Antibody substitutions against a Streptosporangiaceae helix-turn-helix protein

The target is a helix-turn-helix protein from Streptosporangiaceae, possibly a single domain of it: MPPVETVRHNGPSIRAWRRARGLTITALSKQIEITPSYLSKVERESKTSLSLALACRLASHLKVDLEVLLREKPAVQKKVIANGP

The starting antibody Fv, numbered sequentially along each chain: VH: DVQLQESGPSLVKPSQTLSLTCSVTGDINEPYARSWIRKFPGNRLEYMGYVYRATMQKYNPSLKSRISITRDTSKNQYYLDLNSVTTEDTATYYCANTHMRYWGQGTLVTVSA VL: DIVLTQSPATLSVTPGNSVSLSCRASQSALAHYHWYQQKSHESPRLLIKYATTHHSGIPSRFSGSGSGTDFTLSINSVETEDFGMYFCQQASMTYKTFGGGTKLEIK

This is the structural model for those sequences.
């Protein structure tokens, strides 16, 4: 079987959308079949990544696009190319 | 820096499939969604959909029976296929990455008999 | 669907004056609203992300504000290079939607 694919989640965004949907940690964790303690760690980012499958379940139950719940990568990490050779 | 460039035909006949390629430089295998957007005459923008990673696609419901967005990671390219086009599909087509920080130059596609 | 209504459709301004462009959403997307500028024959350029955050390299005369369903792009001391179309976008739902645009033109 292929390795579990992971994503860098945005914990504050997950918390904000959970609250916007009127869900407690207990209610949401039950819906996505994880413990309340695990979801709390996800929102506080003491867990630094999620499986893609769990992230998709979160997005589905929060009724938002998956990418809303993910960390944005830096726009550029490559060296600036000097002006001409 | 990330650069995106659209390529494909500028003229397509009604009922045919519009096929465009987005070539990406600067970001290989990045985890961002890869999007297609079009601008109609009259300056209306429409988000068409995206592909995320290898196999996850999301499409605008108004297009979902006609649209396919796919990716070739070996070439750092992704593609738009829009089936059964009509003159109402005449637009400038843009590719863009997730968060739409980088956009291609756009390519005008005219659908005409 | 989140419908975005931009107003005014056209805004005429003398360079040096300040303007505000409005975007109203049919329902909240929290802070997932973005502003783009598009000049003639160019691709859109991201100005403001997440309602208030400048994208890299955007002049400080552009600012975003608002919350809930009402948000505003402000341009302090408009310059001649600023004329063109401005679009708001929501990005919270599975597919994004754009407002109809505001044309900023010289008075």
């Amino acid at each position: 079987m292929p390795p579990v694919e992971t994503v860098r989640h945005n914990g504050p965004s997950i918390r904000a959308w959970r609250r916007a949907r009127g869900l407690t940690i207990t209610a949401l964790s039950k819906q996505i079949e994880i413990t309340p303690s695990y979801l709390s760690k996800v929102e506080r980012e003491s867990k630094t990544s999620l499986s893609l499958a769990l992230a998709c379940r979160l997005a589905s139950h929060l009724k938002v696009d998956l990418e809303v719940l993910l960390r944005e990568k830096p726009a550029v990490q490559k060296k600036v190319i000097a002006n001409g050779p | 820096d990330v650069q995106l460039q659209e390529s494909g035909p500028s003229l397509v006949k009604p009922s045919q499939t519009l096929s465009l390629t987005c070539s990406v430089t600067g970001d290989i295998n990045e985890p961002y969604a890869r999007s297609w957007i079009r601008k109609f005459p009259g300056n209306r923008l429409e988000y068409m959909g995206y592909v995320y990673r290898a196999t996850m696609q999301k499409y605008n419901p108004s297009l979902k029976s006609r649209i396919s967005i796919t990716r070739d990671t070996s070439k750092n390219q992704y593609y738009l296929d829009l089936n059964s086009v009509t003159t109402e599909d005449t637009a400038t087509y843009y590719c863009a990455n997730t968060h739409m920080r980088y956009w291609g130059q756009g390519t005008l596609v005219t659908v005409s008999a | 669907d989140i419908v975005l209504t931009q107003s005014p459709a056209t805004l005429s301004v003398t360079p040096g004056n300040s303007v505000s462009l409005s975007c109203r959403a049919s329902q909240s997307a929290l802070a997932h609203y973005h502003w783009y500028q598009q000049k003639s024959h160019e691709s859109p350029r991201l100005l403001i992300k997440y309602a208030t955050t400048h994208h890299s390299g955007i002049p400080s005369r552009f600012s975003g504000s608002g919350s809930g369903t009402d948000f505003t792009l402000s341009i302090n001391s408009v310059e001649t290079e600023d004329f063109g179309m401005y679009f708001c976008q929501q990005a919270s739902m599975t597919y994004k939607t754009f407002g109809g645009g505001t044309k900023l033109e010289i008075k």

All structures and binding effects here, however plausible, are computed rather than measured.

Mutant 1. Q: What does heavy Y52F + light K96H do? A: The pair is predicted to destabilize the complex severely. In the starting design, heavy Tyr52 in CDR-H2 rests against target Leu66 and Leu70, and light Lys96 in CDR-L3 forms a salt bridge with target Asp65. The mutant gives up a hydroxyl and a dependable positive charge, but it has no reliable pose to show which matters. The starting design remains the current lead.

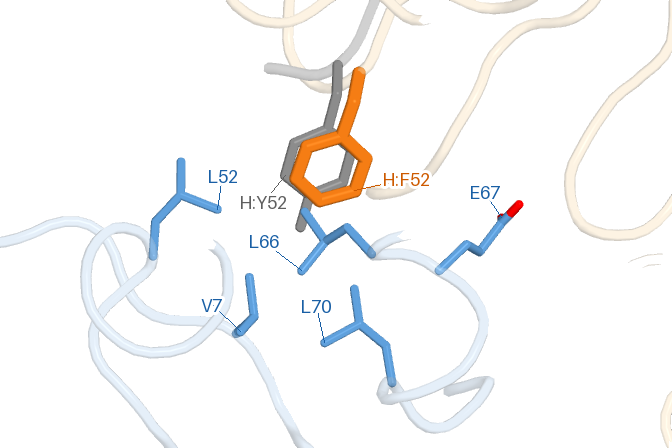
Heavy Y52F near target Leu66, Glu67 and Leu70, with the old side chain gray, the new one orange and target residues blue. Only one of the repeated predictions is pictured each time, with dashes for its possible hydrogen bonds; the text goes by what most predictions agree on, which may be fewer bonds.

Mutant 2. Q: How does heavy Y32R, in CDR-H1, fare? A: Predicted binding is essentially unchanged, so it is not kept. Heavy Tyr32 lies against target Lys73 and hydrogen-bonds to its backbone, whereas arginine only grazes target Glu72. Heavy Arg53 also stops packing against target Glu5. These contacts appear dispensable here.

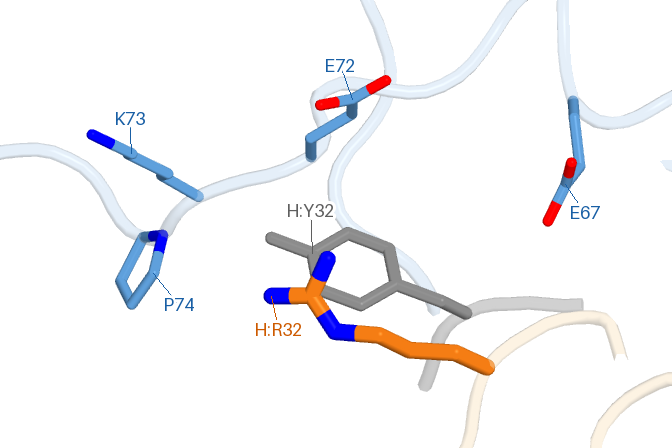
Heavy Y32R near target Glu72 and Lys73.

Mutant 3. Q: What follows from heavy Y32D + light S92Y? A: This is a much poorer predicted binder, with no trustworthy pose, and is dropped. In the current lead, heavy Tyr32 holds target Lys73, while light Ser92 in CDR-L3 sits against target Trp17 and makes a backbone-to-backbone hydrogen bond with target Asp65. A bulky ring may not fit the serine's place, though the aspartate could also be responsible.

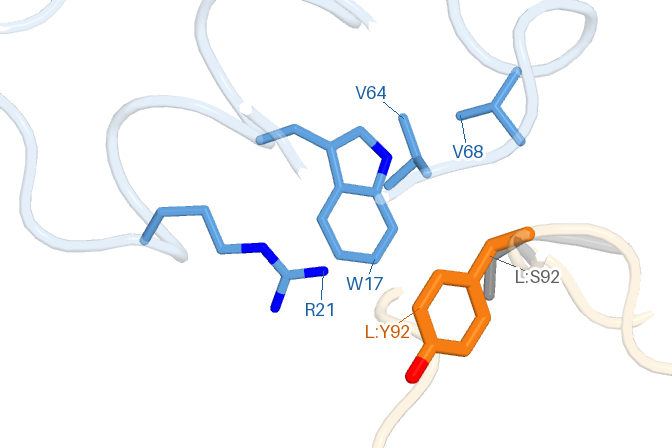
Light S92Y near target Trp17, Val64 and Val68.

Mutant 4. Q: What is the effect of heavy Y52R? A: It is predicted to destabilize the complex and is set aside. Arginine trades the tyrosine's packing on target Leu66 and Leu70 for a salt bridge with target Glu67, and the backbone of heavy Ala33 loses its hydrogen bond to that glutamate. The new ion pair apparently cannot repay those losses.

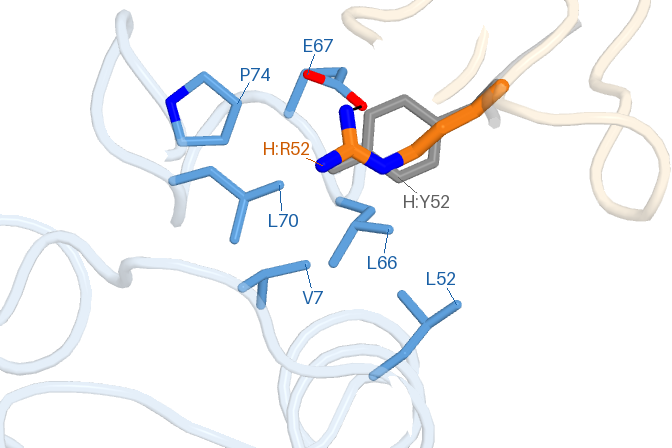
Heavy Y52R near target Leu66, Glu67 and Leu70.

Mutant 5. Q: How does light L30H, in CDR-L1, compare with the current lead? A: It is a poorer predicted binder and is not kept. Light Leu30 covers Ala16, Trp17 and Ala20, a nonpolar patch on a target helix. Polar histidine probably suits that surface less well, although the mutant's pose is too uncertain to tell.

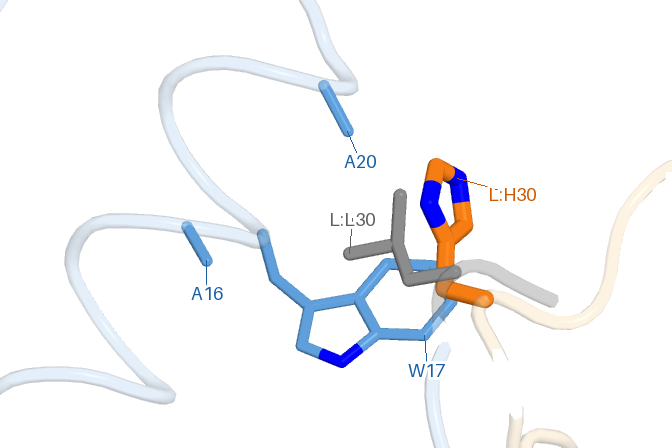
Light L30H near target Ala16, Trp17 and Ala20.

Mutant 6. Q: What does heavy P31D + light T94S do? A: The pair is predicted to stabilize the complex and becomes the current lead. Heavy Pro31 in CDR-H1 only brushes target Glu67, and the aspartate finds no lasting partner. Light position 94 in CDR-L3 skims target Asp65 as either residue. Elsewhere, light Lys96 gains a salt bridge with target Glu67, while heavy Ala33 loses its bond to that residue and heavy Arg53 its packing on target Glu5. The benefit may be indirect, and neither substitution can be credited alone.

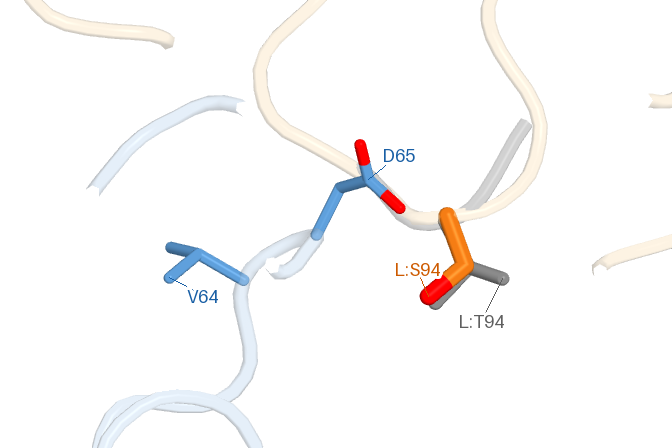
Light T94S near target Val64 and Asp65.

Mutant 7. Q: How does light L30E fare? A: Predicted binding is poorer, so leucine stays. The glutamate abandons target Ala16, Trp17 and Ala20 for a salt bridge with target Lys63, and the binder shifts position. A charge seems ill suited to the nonpolar patch, even when it finds a partner elsewhere.

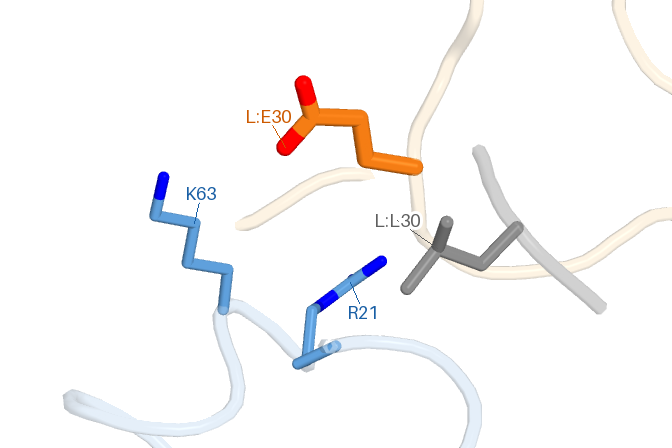
Light L30E near target Arg21 and Lys63, with the old binder laid onto the new pose.

Mutant 8. Q: What is the effect of heavy H99R, in CDR-H3? A: The mutant is a better predicted binder and takes over as the current lead. Histidine merely packs against target Glu72. Arginine lies against both target Glu67 and Glu72 and hydrogen-bonds to the backbone of target Glu67 and Leu70. Heavy Ala33 regains its bond to target Glu67 as light Lys96 loses its bridge there. Arginine's reach, positive charge and hydrogen-bond donors probably suit this acidic stretch.

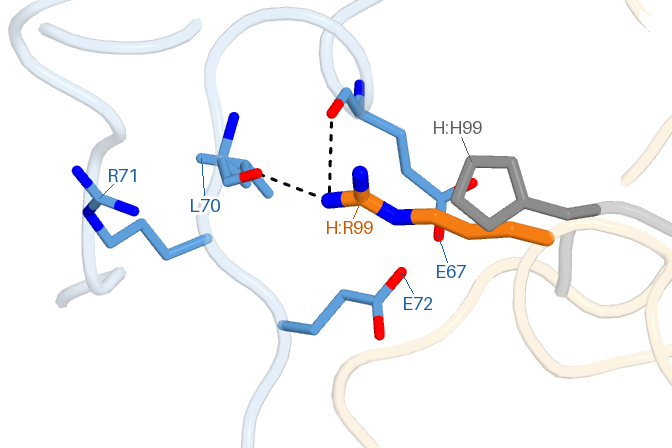
Heavy H99R near target Glu67, Leu70, Arg71 and Glu72.

Mutant 9. Q: What follows from light L30M? A: Predicted binding stays about level, and leucine is retained. Methionine still covers target Ala16 and Trp17, though no longer Ala20. A flexible nonpolar chain of similar size appears to be an adequate stand-in.

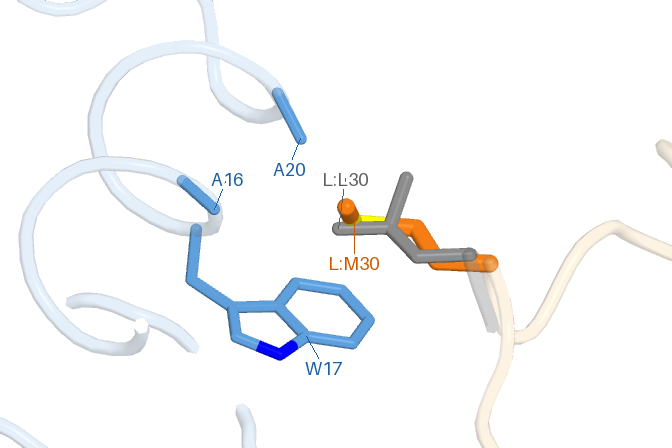
Light L30M near target Ala16, Trp17 and Ala20.

Mutant 10. Q: How does heavy R53F + light S94R compare? A: It is predicted to destabilize the complex greatly and is dropped. Heavy Arg53 in CDR-H2 forms a salt bridge with target Glu5 and a hydrogen bond to the backbone of target Thr6. Phenylalanine replaces these with packing on target Glu5, Val7 and Leu52, while light Arg94 only grazes target Val64 and Asp65. Heavy Met56 loses target Leu52, and heavy Ala33 loses target Glu67. New contacts elsewhere, including light Lys96 with target Glu67, do not compensate. The lost polar bonds may matter, but neither substitution is tested alone.

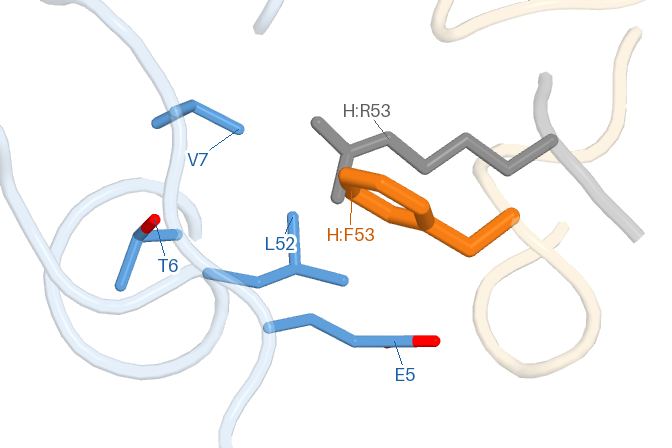
Heavy R53F near target Glu5, Thr6, Val7 and Leu52.

Mutant 11. Q: What does light L30F + light S94T do? A: The result is a poorer predicted binder, and neither substitution is kept. Phenylalanine contacts target Trp17 and Ala20 but misses Ala16, and the restored threonine skims target Asp65 as serine does. Light His32 loses its hydrogen bond to target Trp17, and heavy Met56 leaves target Leu52. The rigid ring may disturb the fit, although undoing part of mutant 6 could contribute.

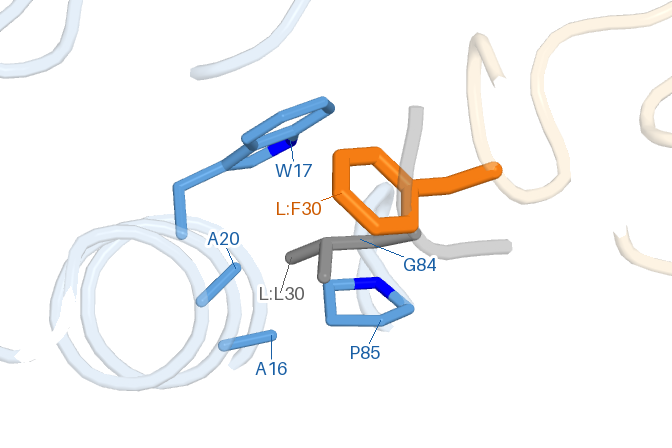
Light L30F near target Ala16, Trp17 and Ala20.

Mutant 12. Q: How does heavy Y32P fare? A: It is predicted to destabilize the complex, so tyrosine stays. Proline gives up the hydrogen bond to the backbone of target Lys73 and only brushes target Glu67. Heavy Ala33 loses its bond to that glutamate, heavy Asp31 comes close to its like charge, and heavy Met56 leaves target Leu52, though heavy Tyr52 picks up target Leu70. Since arginine is tolerated here in mutant 2, a distorted loop is a likelier cause than the missing tyrosine.

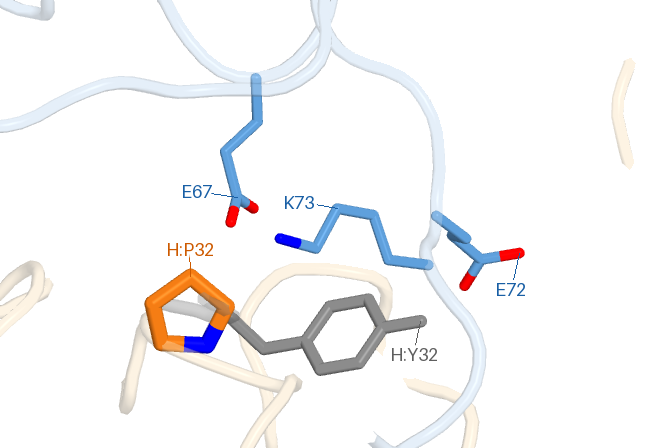
Heavy Y32P near target Glu67, Glu72 and Lys73.

Mutant 13. Q: What follows from heavy R53N + light H32M? A: This is a far poorer predicted binder, without a dependable pose, and is discarded. In the current lead, heavy Arg53 engages target Glu5 and Thr6, while light His32 in CDR-L1 hydrogen-bonds to target Trp17 and packs against it and Val68. Asparagine is shorter and uncharged, and methionine lacks the polar ring. Either loss could be responsible.

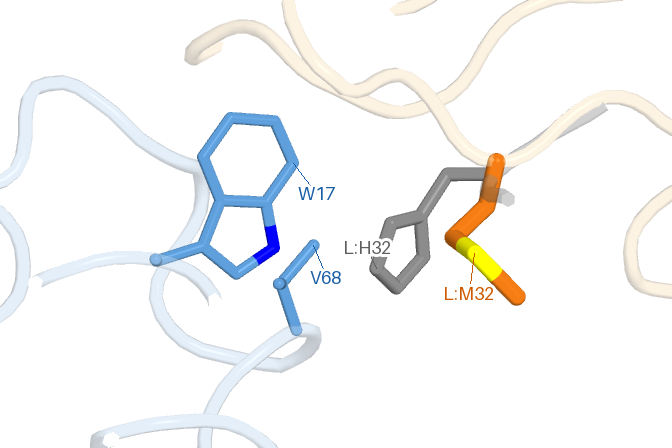
Light H32M near target Trp17 and Val68, with the mutant laid onto the earlier design's pose.

Mutant 14. Q: What is the effect of light H32I? A: It is predicted to destabilize the complex sharply, and histidine is retained. Isoleucine still packs against target Trp17 and Val68 but cannot hydrogen-bond to the tryptophan. Light Leu30 also loses target Ala16, and heavy Met56 loses target Leu52. Nonpolar contact alone seems insufficient here, which also fits mutant 13.

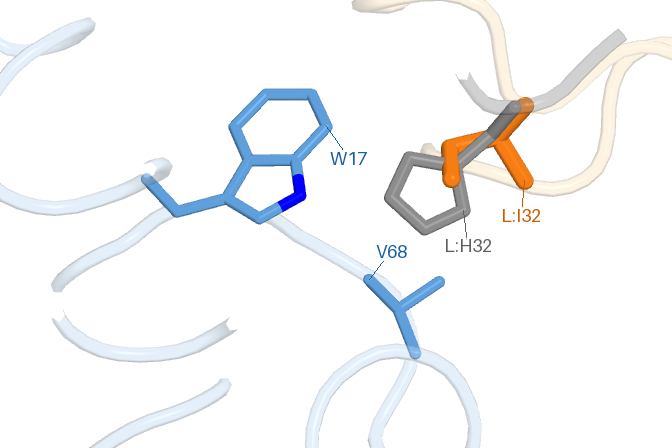
Light H32I near target Trp17 and Val68.

Mutant 15. Q: How does heavy Y50F, in CDR-H2, compare? A: It is a much poorer predicted binder and is not kept. Heavy Tyr50 packs against target Asp65 and hydrogen-bonds to it. Phenylalanine makes only glancing contact, and the binder moves. Because only a hydroxyl is removed, that hydrogen bond probably anchors the pose.

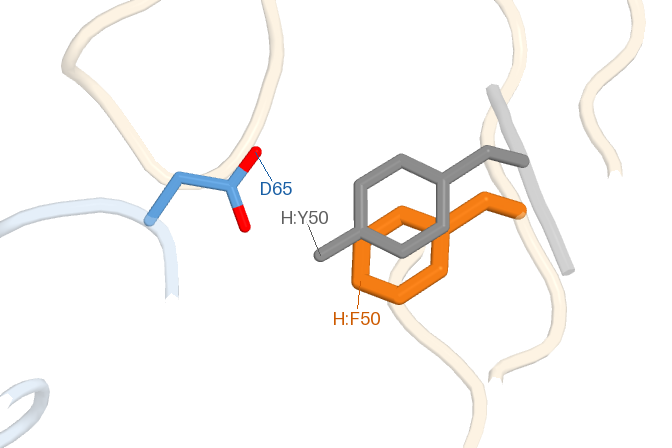
Heavy Y50F near target Asp65.

Mutant 16. Q: What does heavy Y32R + heavy R99K do? A: The pair is predicted to destabilize the complex and is set aside. Heavy Arg32 swaps the bond to target Lys73 for a salt bridge with target Glu72. Heavy Lys99 makes a backbone hydrogen bond with target Glu67 but lacks arginine's packing and its bond to target Leu70. Light Lys96 bridges to target Glu67, heavy Ala33 lets go of it, and heavy Arg53 nears the like charge of target Lys73. Heavy Y32R is neutral in an earlier design, which casts suspicion on the lysine without isolating it.

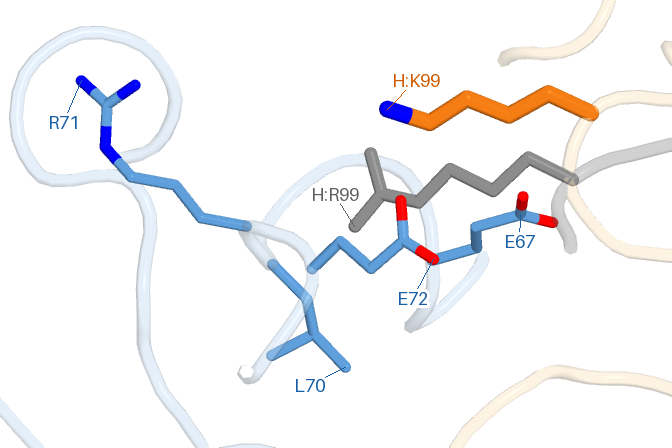
Heavy R99K near target Glu67, Leu70, Arg71 and Glu72.

Mutant 17. Q: How does light A91T, in CDR-L3, fare? A: It is predicted to stabilize the complex and becomes the current lead. Alanine grazes target Val68, and threonine grazes both that residue and target Asp65. Such faint contacts do not explain the gain.

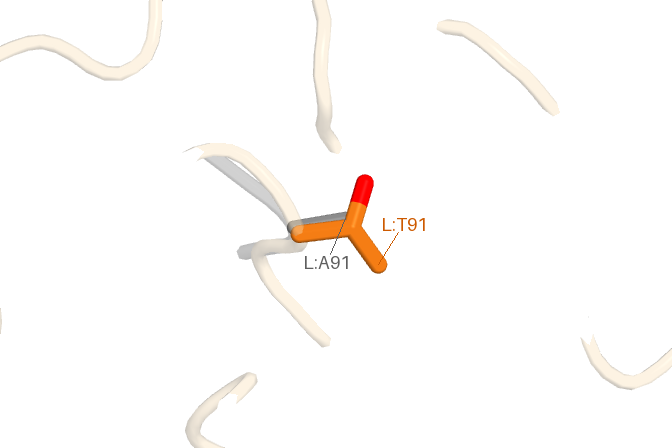
Light A91T, with no target residue close enough to be drawn.

Mutant 18. Q: What is the effect of heavy Y52L? A: The mutant is a poorer predicted binder, so tyrosine stays. Leucine loses the packing on target Leu66 and only brushes target Leu70. Together with mutant 4, this suggests that the site prefers a broad ring that reaches target Leu66.

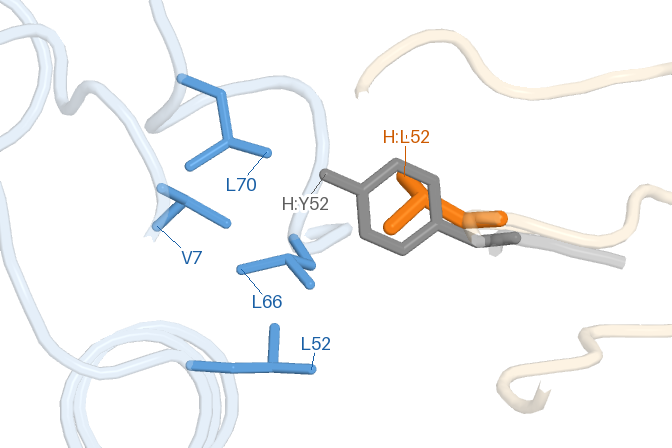
Heavy Y52L near target Leu66 and Leu70.

The best design overall is mutant 17, which carries heavy P31D + heavy H99R + light A91T + light T94S and is a far better predicted binder than the start. In its confidently modelled interface, heavy Asp31 forms a salt bridge with target Lys73, heavy Arg99 with target Glu72, and light Lys96 with target Asp65 and Glu67.

Its sequence: VH: DVQLQESGPSLVKPSQTLSLTCSVTGDINEDYARSWIRKFPGNRLEYMGYVYRATMQKYNPSLKSRISITRDTSKNQYYLDLNSVTTEDTATYYCANTRMRYWGQGTLVTVSA VL: DIVLTQSPATLSVTPGNSVSLSCRASQSALAHYHWYQQKSHESPRLLIKYATTHHSGIPSRFSGSGSGTDFTLSINSVETEDFGMYFCQQTSMSYKTFGGGTKLEIK

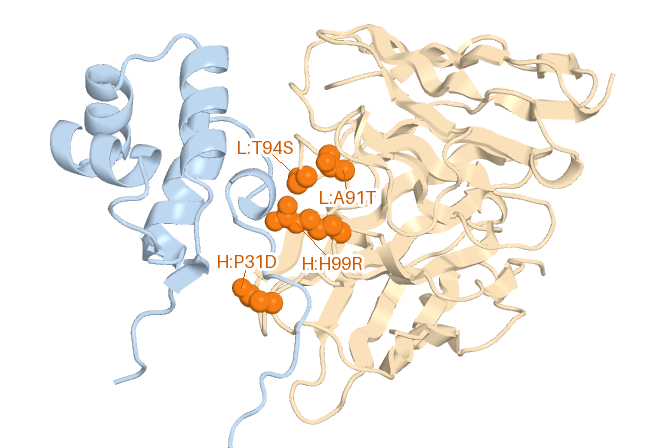
The whole final complex, with the target pale blue, the binder pale orange and side chains that differ from the start as orange spheres.

The predictions favor a binder that meets the target's acidic Asp65, Glu67 and Glu72 with hydrogen-bond donors and positive charges. The clearest preferences are tyrosine, with its hydroxyl, at heavy 50 and arginine at heavy 99, supported by light Lys96 and heavy Arg101. Around target Trp17, they favor hydrogen-bonding histidine at light 32 and leucine or methionine at light 30. Target Leu66 is best met by heavy Tyr52, alongside heavy Met56. Heavy Arg53, light Ser92 and light Lys96 look worth keeping, though they are only replaced in paired substitutions.

The predictions disfavor polar or charged side chains at light 30, purely nonpolar ones at light 32, proline at heavy 32, and trading nonpolar packing for a new salt bridge.